# Fitting a minibinder to an Fe/B12 periplasmic-binding domain

The surface this binder covers has an aromatic patch of tyrosines and a tryptophan, next to a hydrophobic stretch of methionines, proline, valine and isoleucine with charged residues at its edge. It belongs to an Fe/B12 periplasmic-binding domain-containing protein from Nostocales. All structures here are predictions, and all effects on binding are computed from them rather than measured.

Target: MDEYELRIENLKQALGDRRHQLLVSVATISSAYGIWAYGEKHPVGMVLNDIGFQRPLAQRGNFYYINNISEERLANIDGNVLFFLVHGNRRDREILEELQQRPLWRQLKAVQQNQVYFVDAGHWYSMDILAINAIIDDLFKYLVNAP

Starting binder, 85 residues: MRRSFREAREEIREEFRRFLSEKVPSKEALRELARSGNAEEARRVLAAHSRERSGAERREAASDLYFFFQMNPPDFKEIIEEFLR

The two are predicted to dock like this:
């Protein structure tokens, strides 16, 4: 069993049956292309599927991403856990701050349950082994080691 | 068996090569893309070289380019440089 598989197995053991009850969404926002969500073909989706999480219906399927998700369809990025990618540039951070003030954001289940986790876009987008390990680190941090 | 992460990486690299050959209109555009430091800069470069395309075509291509640059720019700059040789 290689290191990745060992880490995934450790995470599965730590989560137990919860991993089948967690509806895990991955999304972001950018100034140019609005809201993005990530499908099962994306490396992040591969990691989440290996663990056994449930995925929002709009994020299931053999595709990398969807973008330009309108505020009216913001429910497409909802789950009982939401990992939201944060970009390093000021413009995208300002747009995220604005999104968080909108009524439909505040109505998201993940938001109301305080289950939105902001993560580094640089790691969560990438497909190199260091990035995949950083995704696993974040999953331990937020889903296993959080009180 | 699921595809491995190595196989996924090769698929994305091949999709990017196809994107460059089909959507980037000139070697001058490629040179400017190679110098781009981030996805937003790359998007602006492509838009500047694609003004004769429809607005929908420009937005779609720019969206894909934005995605590729965010995935792993070092790999994708290497591929751009292959096209410039």
């Amino acid at each position: 069993m290689d290191e990745y598989e060992l880490r995934i197995e450790n995470l599965k053991q730590a989560l137990g049956d919860r991993r089948h009850q967690l509806l895990v969404s991955v999304a972001t926002i950018s100034s140019a292309y609005g809201i993005w969500a990530y499908g099962e073909k994306h490396p992040v989706g591969m990691v989440l599927n290996d663990i056994g999480f449930q995925r929002p219906l709009a994020q299931r399927g053999n595709f990398y991403y969807i973008n330009n998700i309108s505020e009216e369809r913001l429910a497409n990025i909802d789950g009982n856990v939401l990992f939201f990618l944060v970009h390093g540039n000021r413009r995208d951070r300002e747009i995220l701050e604005e999104l968080q003030q909108r009524p439909l954001w505040r109505q998201l289940k993940a938001v109301q349950q305080n289950q939105v986790y902001f993560v580094d876009a640089g790691h969560w987008y990438s497909m190199d082994i260091l990035a995949i390990n950083a995704i696993i680190d974040d999953l331990f941090k937020y889903l296993v080691n959080a009180p | 068996m699921r595809r491995s992460f190595r196989e996924a990486r090769e698929e994305i690299r091949e999709e990017f090569r196809r994107f460059l050959s089909e959507k980037v209109p000139s070697k001058e555009a490629l040179r400017e893309l190679a110098r781009s430091g981030n996805a937003e800069e790359a998007r602006r470069v492509l838009a500047a070289h694609s003004r004769e395309r429809s607005g929908a075509e420009r937005r779609e291509a720019a969206s894909d380019l934005y995605f590729f640059f965010q995935m792993n720019p070092p790999d994708f700059k290497e591929i751009i440089e292959e096209f410039l040789r």

Helix 1 of the binder lies along the hydrophobic stretch, and helix 4 crosses the aromatic patch. Each variant is made from the incumbent, the best design so far, and compared with it. Edits always name binder residues.

## The two contact helices

The first variant is S63W+Y66L+Q70M, on helix 4. S63 hydrogen-bonds to target Y33 and N67, Y66 rests against S30, Y33 and W36, and Q70 hydrogen-bonds to Y125. The calculation strongly disfavors it. W63 and M70 find aromatic neighbors, but those hydrogen bonds vanish and L66 reaches only Y33. The added hydrophobic contact probably cannot replace the lost polar fit.

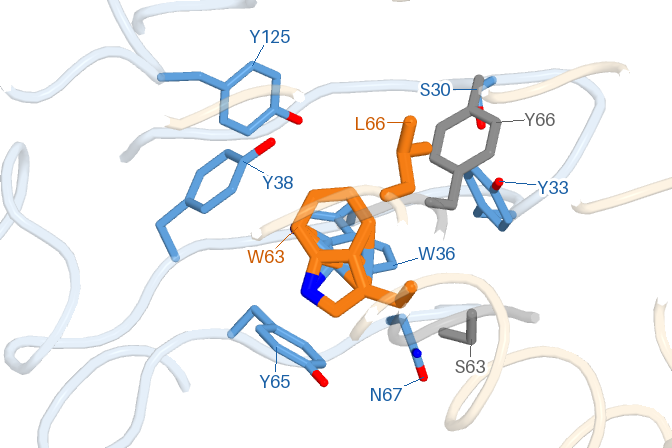
S63W and Y66L near target Y33, W36 and N67, with old side chains gray, new ones orange and target residues blue. Throughout, dashed lines are the polar contacts of just the one model drawn; some don't hold up in repeat predictions, and the text doesn't count them.

In R2K+A8L+E11K, R2 starts with a salt bridge to target D50, A8 sits against M46, and E11 grazes K41 and Y64. These edits are expected to hurt. The binder shifts, R3 takes over the salt bridge, and F5 loses target P43 and M46. Leucine may be too bulky for the spot alanine occupies.

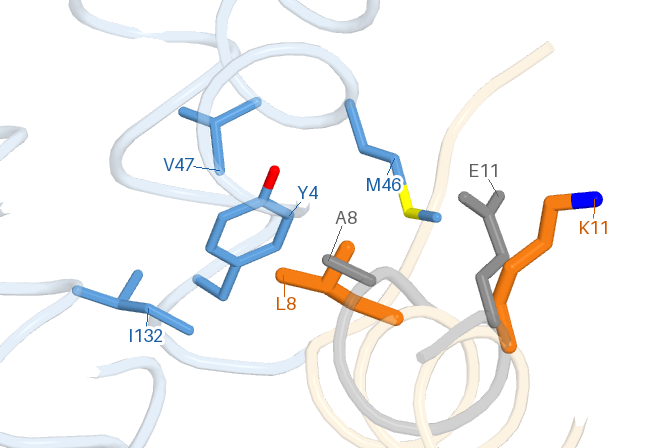
A8L and E11K near target Y4 and M46, with the old binder laid onto the new pose.

F5V+R9V+F67Y touches both helices. F5 nestles among target Y4, P43, M46, V47 and I132, R9 lies on M127, and F67 meets W36, H42, Y64 and Y65. The predicted cost is large. The pose moves, V5 keeps only Y4 and I132, and Y67 only W36. V9 gains neighbors, but apparently too little to offset the loss around both phenylalanines.

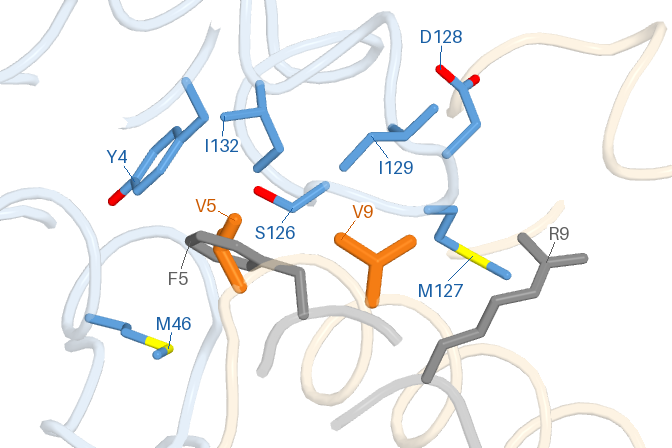
F5V and R9V near target Y4, M46, M127 and I132.

E15Q+F67W pairs the same aromatic position with E15, which forms a salt bridge to target K41 and a hydrogen bond to Y64. This variant is disfavored. Q15 still touches Y64 but makes neither bond, while W67 keeps most of the old ring's partners. The missing charge is a plausible cause.

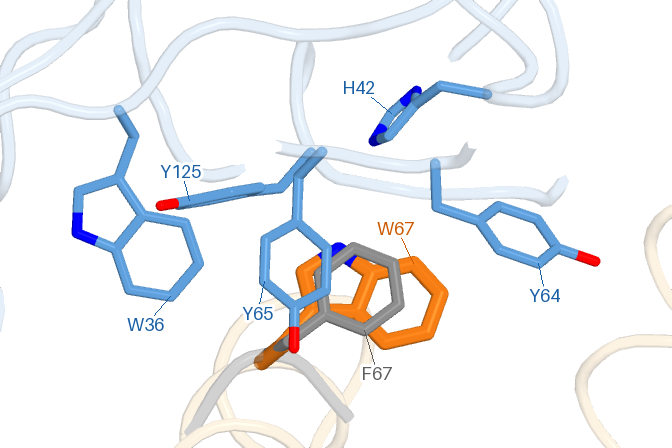
F67W among target W36, H42, Y64 and Y65.

Next comes S4P+E40D+S63T. S4 and E40 only brush target M46 and A32, respectively, while S63 bonds to Y33 and N67. The calculation disfavors the combination. T63 touches Y33, W36 and Y65 without serine's hydrogen bonds. Binder R3 also loses its bond to the target K41 backbone, perhaps because proline constrains the loop.

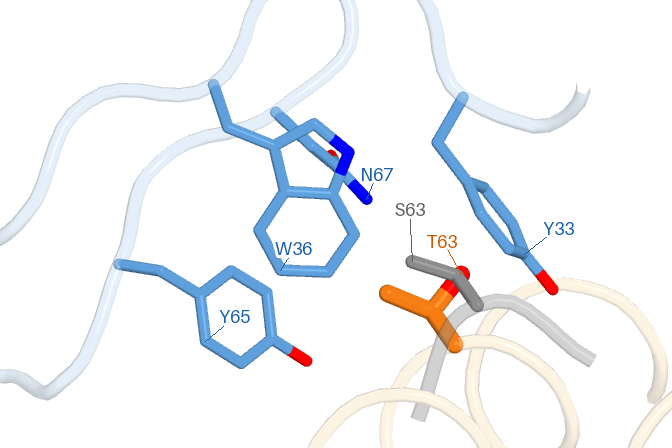
S63T beside target Y33, W36, Y65 and N67.

E11A+F67V shortens the glutamate grazing target K41 and Y64, along with the ring in the aromatic patch. It is expected to hurt binding. A11 makes no lasting contact, and V67 retains W36 and Y65 but loses H42 and Y64. Valine likely cannot span the patch.

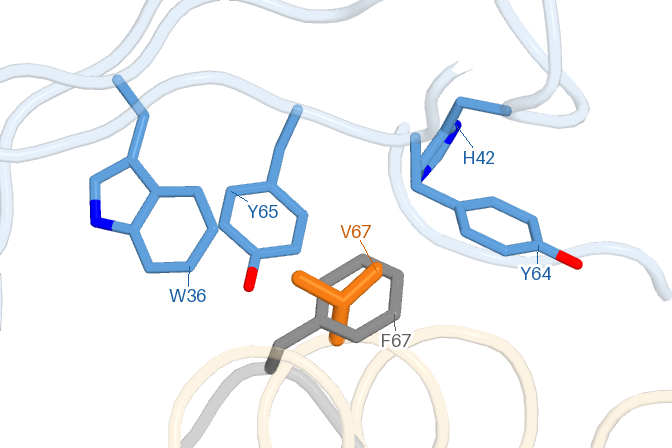
F67V with target W36, H42, Y64 and Y65.

F5Y+E15R adds a hydroxyl to the ring beside target M46 and V47 and reverses the charge paired with K41. The calculation comes down heavily against it, and the binder can no longer be placed reliably. A hydroxyl among nonpolar groups or an arginine facing lysine could each be responsible.

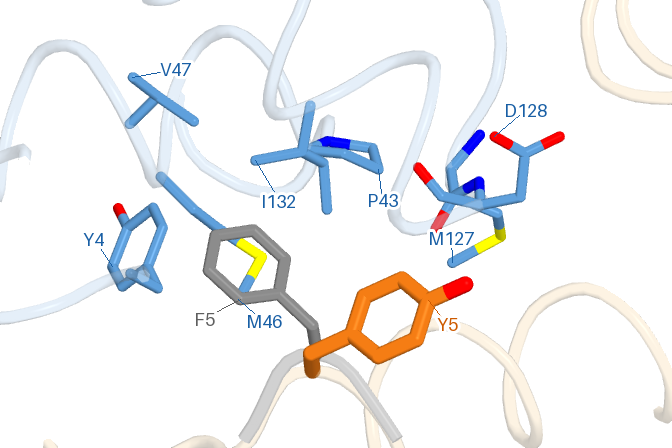
F5Y near target P43, M46, V47 and I132, with the variant laid onto the earlier design's pose.

## Around target Y33

R43G+A62G+S63A trims the side chains around target Y33. R43 leans on that ring, A62 skims it, and S63 bonds to both Y33 and N67. This variant is favored by the calculation and becomes the incumbent.

The G62 backbone now hydrogen-bonds to Y33, and A63 fits against Y33 and W36. Smaller residues may let the tyrosine settle closer to helix 4, though no edit can take sole credit. Serine's hydrogen bonds prove dispensable here, as does the contact of binder F67 with H42. The predicted gain also comes despite binder E40 approaching the like-charged target D92.

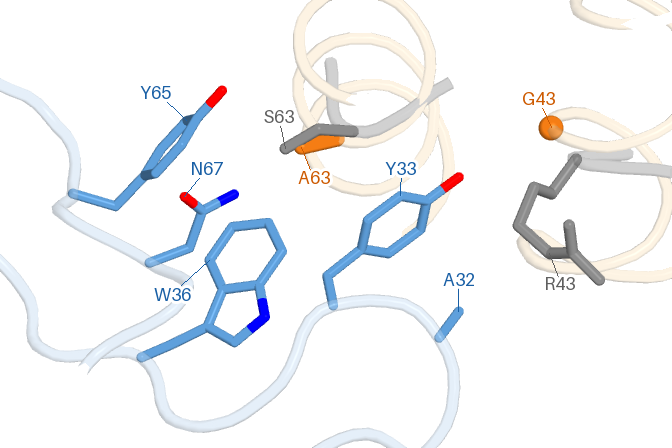
S63A and R43G near target A32, Y33 and W36.

On this new base, E15Q+Y66M+Q70I replaces the partner of target K41, the ring against S30, Y33 and W36, and the glutamine beside Y125. The set is expected to hurt. I70 keeps Y125, but M66 misses W36 and Q15 again lacks the salt bridge and hydrogen bond. Either loss could contribute.

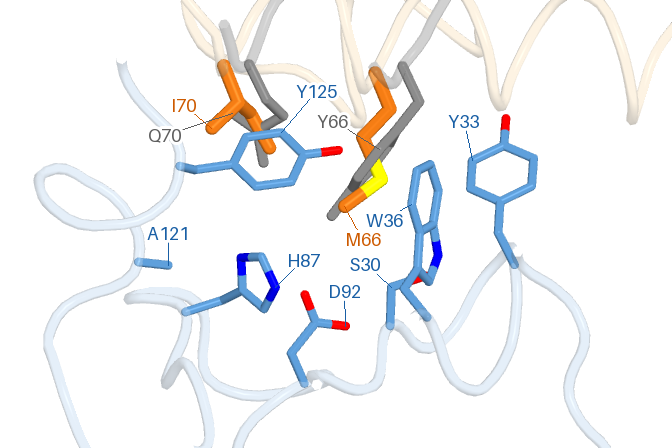
Y66M and Q70I near target S30, Y33, W36 and Y125.

## Target M127 and the aromatic patch

R9Q+I12Y alters two residues lying on target M127, with I12 also reaching P43 and Y64. The calculation sees essentially no difference, so the incumbent stays. Both replacements touch M127, and although Y12 gives up the other partners, binder E11 gains a salt bridge to K41. The changes may cancel.

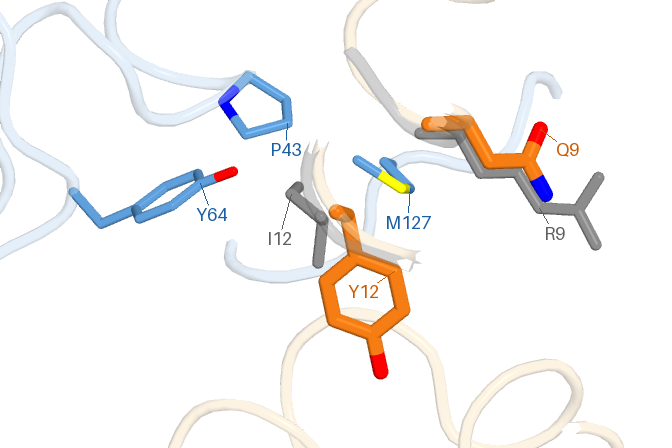
I12Y and R9Q beside target P43, Y64 and M127.

A8L+G62A+A63S enlarges the alanine against target M46 and restores the original pair at Y33, where G62 makes its backbone bond and A63 also touches W36. This is disfavored. S63 regains the bond to N67 and L8 gains P43 and M127, but binder R3 loses K41 and M46. Crowding by leucine or renewed bulk near Y33 could explain the result.

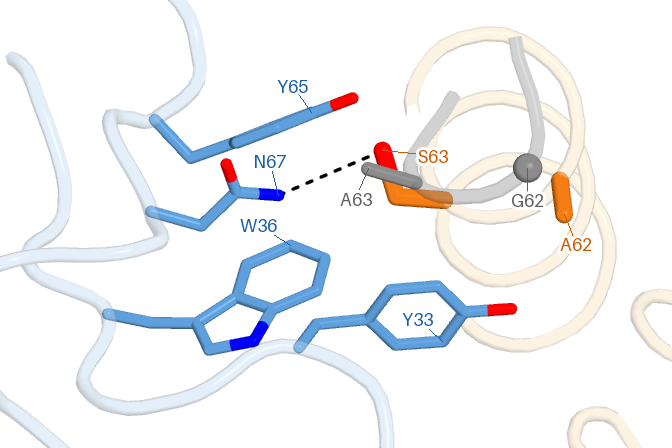
A63S and G62A near target Y33, W36 and N67.

In A63I+D64L+F67V, A63 begins against target Y33 and W36, D64 hydrogen-bonds to Y65, and F67 spans W36, Y64 and Y65. The edits are predicted to weaken binding. I63 adds Y65, but L64 cannot make aspartate's bond and V67 falls short of Y64. Distant binder R2 and R3 lose their contacts too, suggesting that the disturbance spreads along the interface.

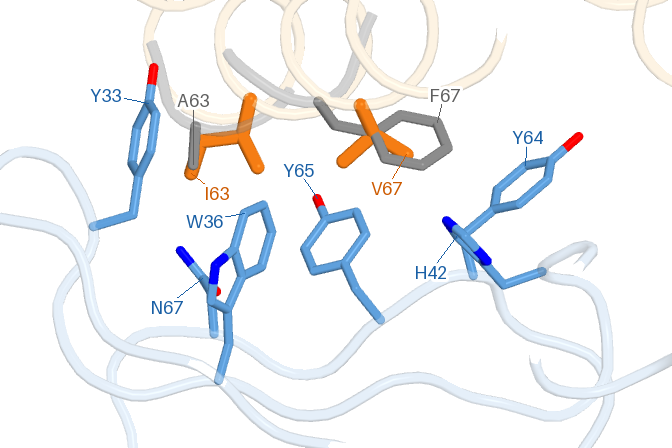
F67V and A63I among target Y33, W36, Y64 and Y65.

A8L+M71L puts leucines where A8 touches target M46 and M71 lies among H42, P43 and M127. The calculation disfavors the pair. L71 makes backbone bonds to S126 and M127 but leaves H42, and L8 leaves M46. Binder R3 loses its bond to K41, as in every A8L variant, which casts suspicion on the bulk at position 8.

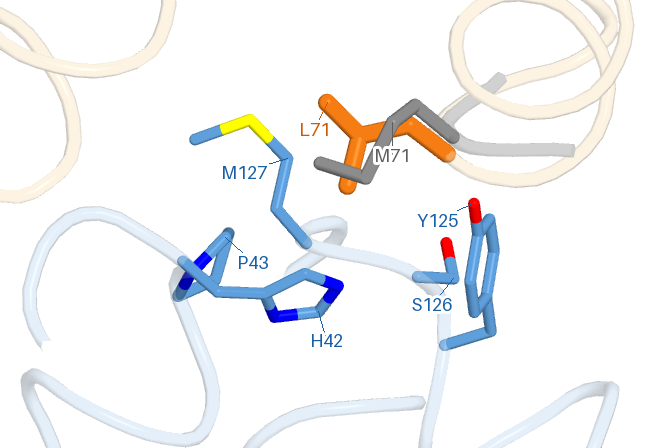
M71L near target H42, P43, Y125, S126 and M127.

E15D+G62A+Y66F makes conservative changes to the partner of target K41 and Y64, the glycine bonded to Y33, and the ring touching S30, Y33 and W36. It is expected to hurt. D15 and A62 preserve their predecessors' bonds, while F66 loses S30 and binder R59 leaves Y33. The contacts give no clear explanation.

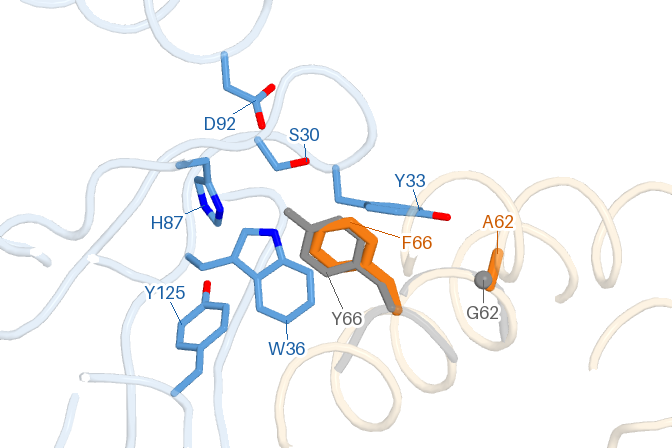
Y66F and G62A near target S30, Y33 and W36.

## The rim at target Y33 and N67

A47E+E60Q edits two positions with no consistent target contact. The calculation favors it, and it takes over as the incumbent. E47 reaches from helix 3 to lie against target Y33 and hydrogen-bond to it, while Q60 bonds to N67. These polar contacts at the rim probably outweigh the loss of the G62 backbone bond, though their shares cannot be separated.

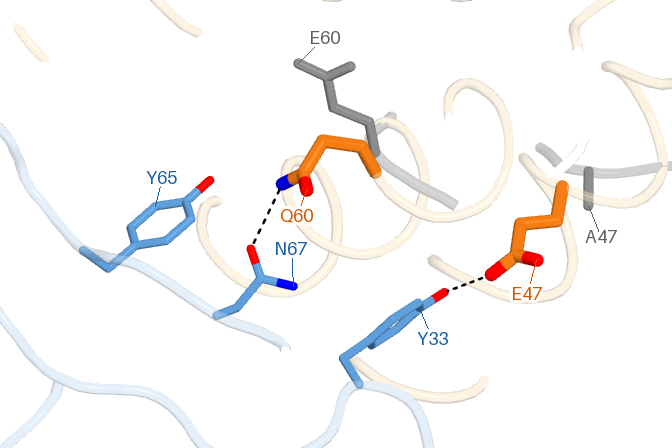
A47E and E60Q near target Y33, Y65 and N67.

R3L+E47L+R59L replaces R3, which bonds to the target K41 backbone and touches M46, along with E47 and R59, both against Y33. This variant is disfavored. L47 loses steady contact, and the other leucines only skim the surface. These sites appear to need reach and, at 3 and 47, hydrogen bonding that leucine cannot offer.

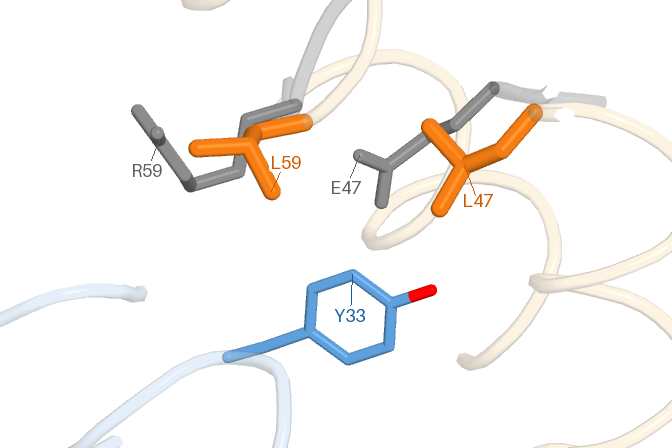
R59L and E47L beside target Y33.

I12S+Q60Y changes the isoleucine against target Y64 and M127 and the glutamine bonded to N67. The edits are expected to hurt. S12 keeps only M127, Y60 finds no stable partner, and binder M71 loses H42 and P43. Thinner packing and the missing rim bond are both likely contributors.

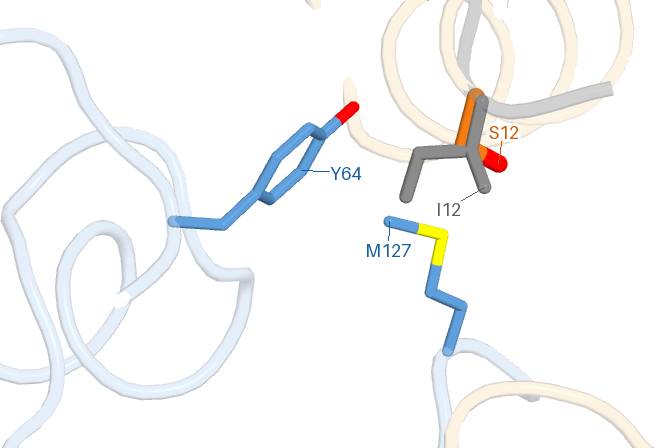
I12S near target Y64 and M127.

## What this target wants

The best design carries R43G+A47E+E60Q+A62G+S63A. It is strongly favored over the start, and its interface is predicted with confidence.

Final binder: MRRSFREAREEIREEFRRFLSEKVPSKEALRELARSGNAEEAGRVLEAHSRERSGAERRQAGADLYFFFQMNPPDFKEIIEEFLR

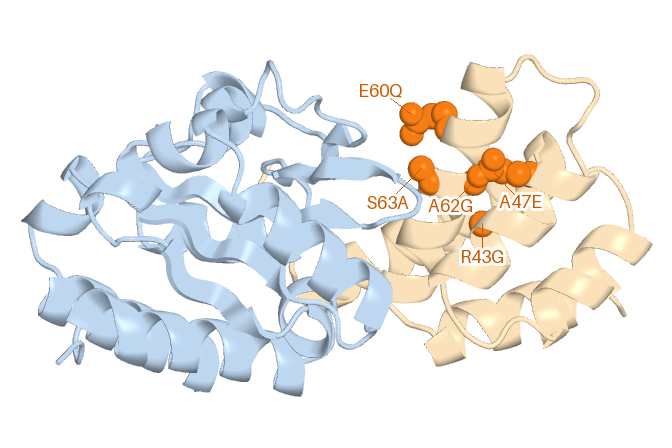
The final complex, with the target pale blue, the binder pale orange and side chains that differ from the start as orange spheres.

Since every variant combines edits, preferences at single positions are inferences. The predictions favor phenylalanine at binder position 5 in the hydrophobic stretch, backed by a small A8, with M71 against target P43 and M127. On the aromatic patch they favor Y66 and F67. Positions 9 and 12 seem more tolerant, accepting glutamine and tyrosine together.

Around target Y33, the favored arrangement has small residues at binder positions 43, 62 and 63, with longer polar side chains at the rim: E47 and R59 for Y33, and Q60 for N67. The predictions also favor keeping E15 opposite target K41, R3 at that lysine's backbone, R2 opposite D50 and D64 bonded to Y65.

They argue against bulk at binder positions 8 and 63, replacing either anchoring phenylalanine, neutralizing or reversing the charge at 15, and trading hydrogen-bonding side chains for hydrophobic ones.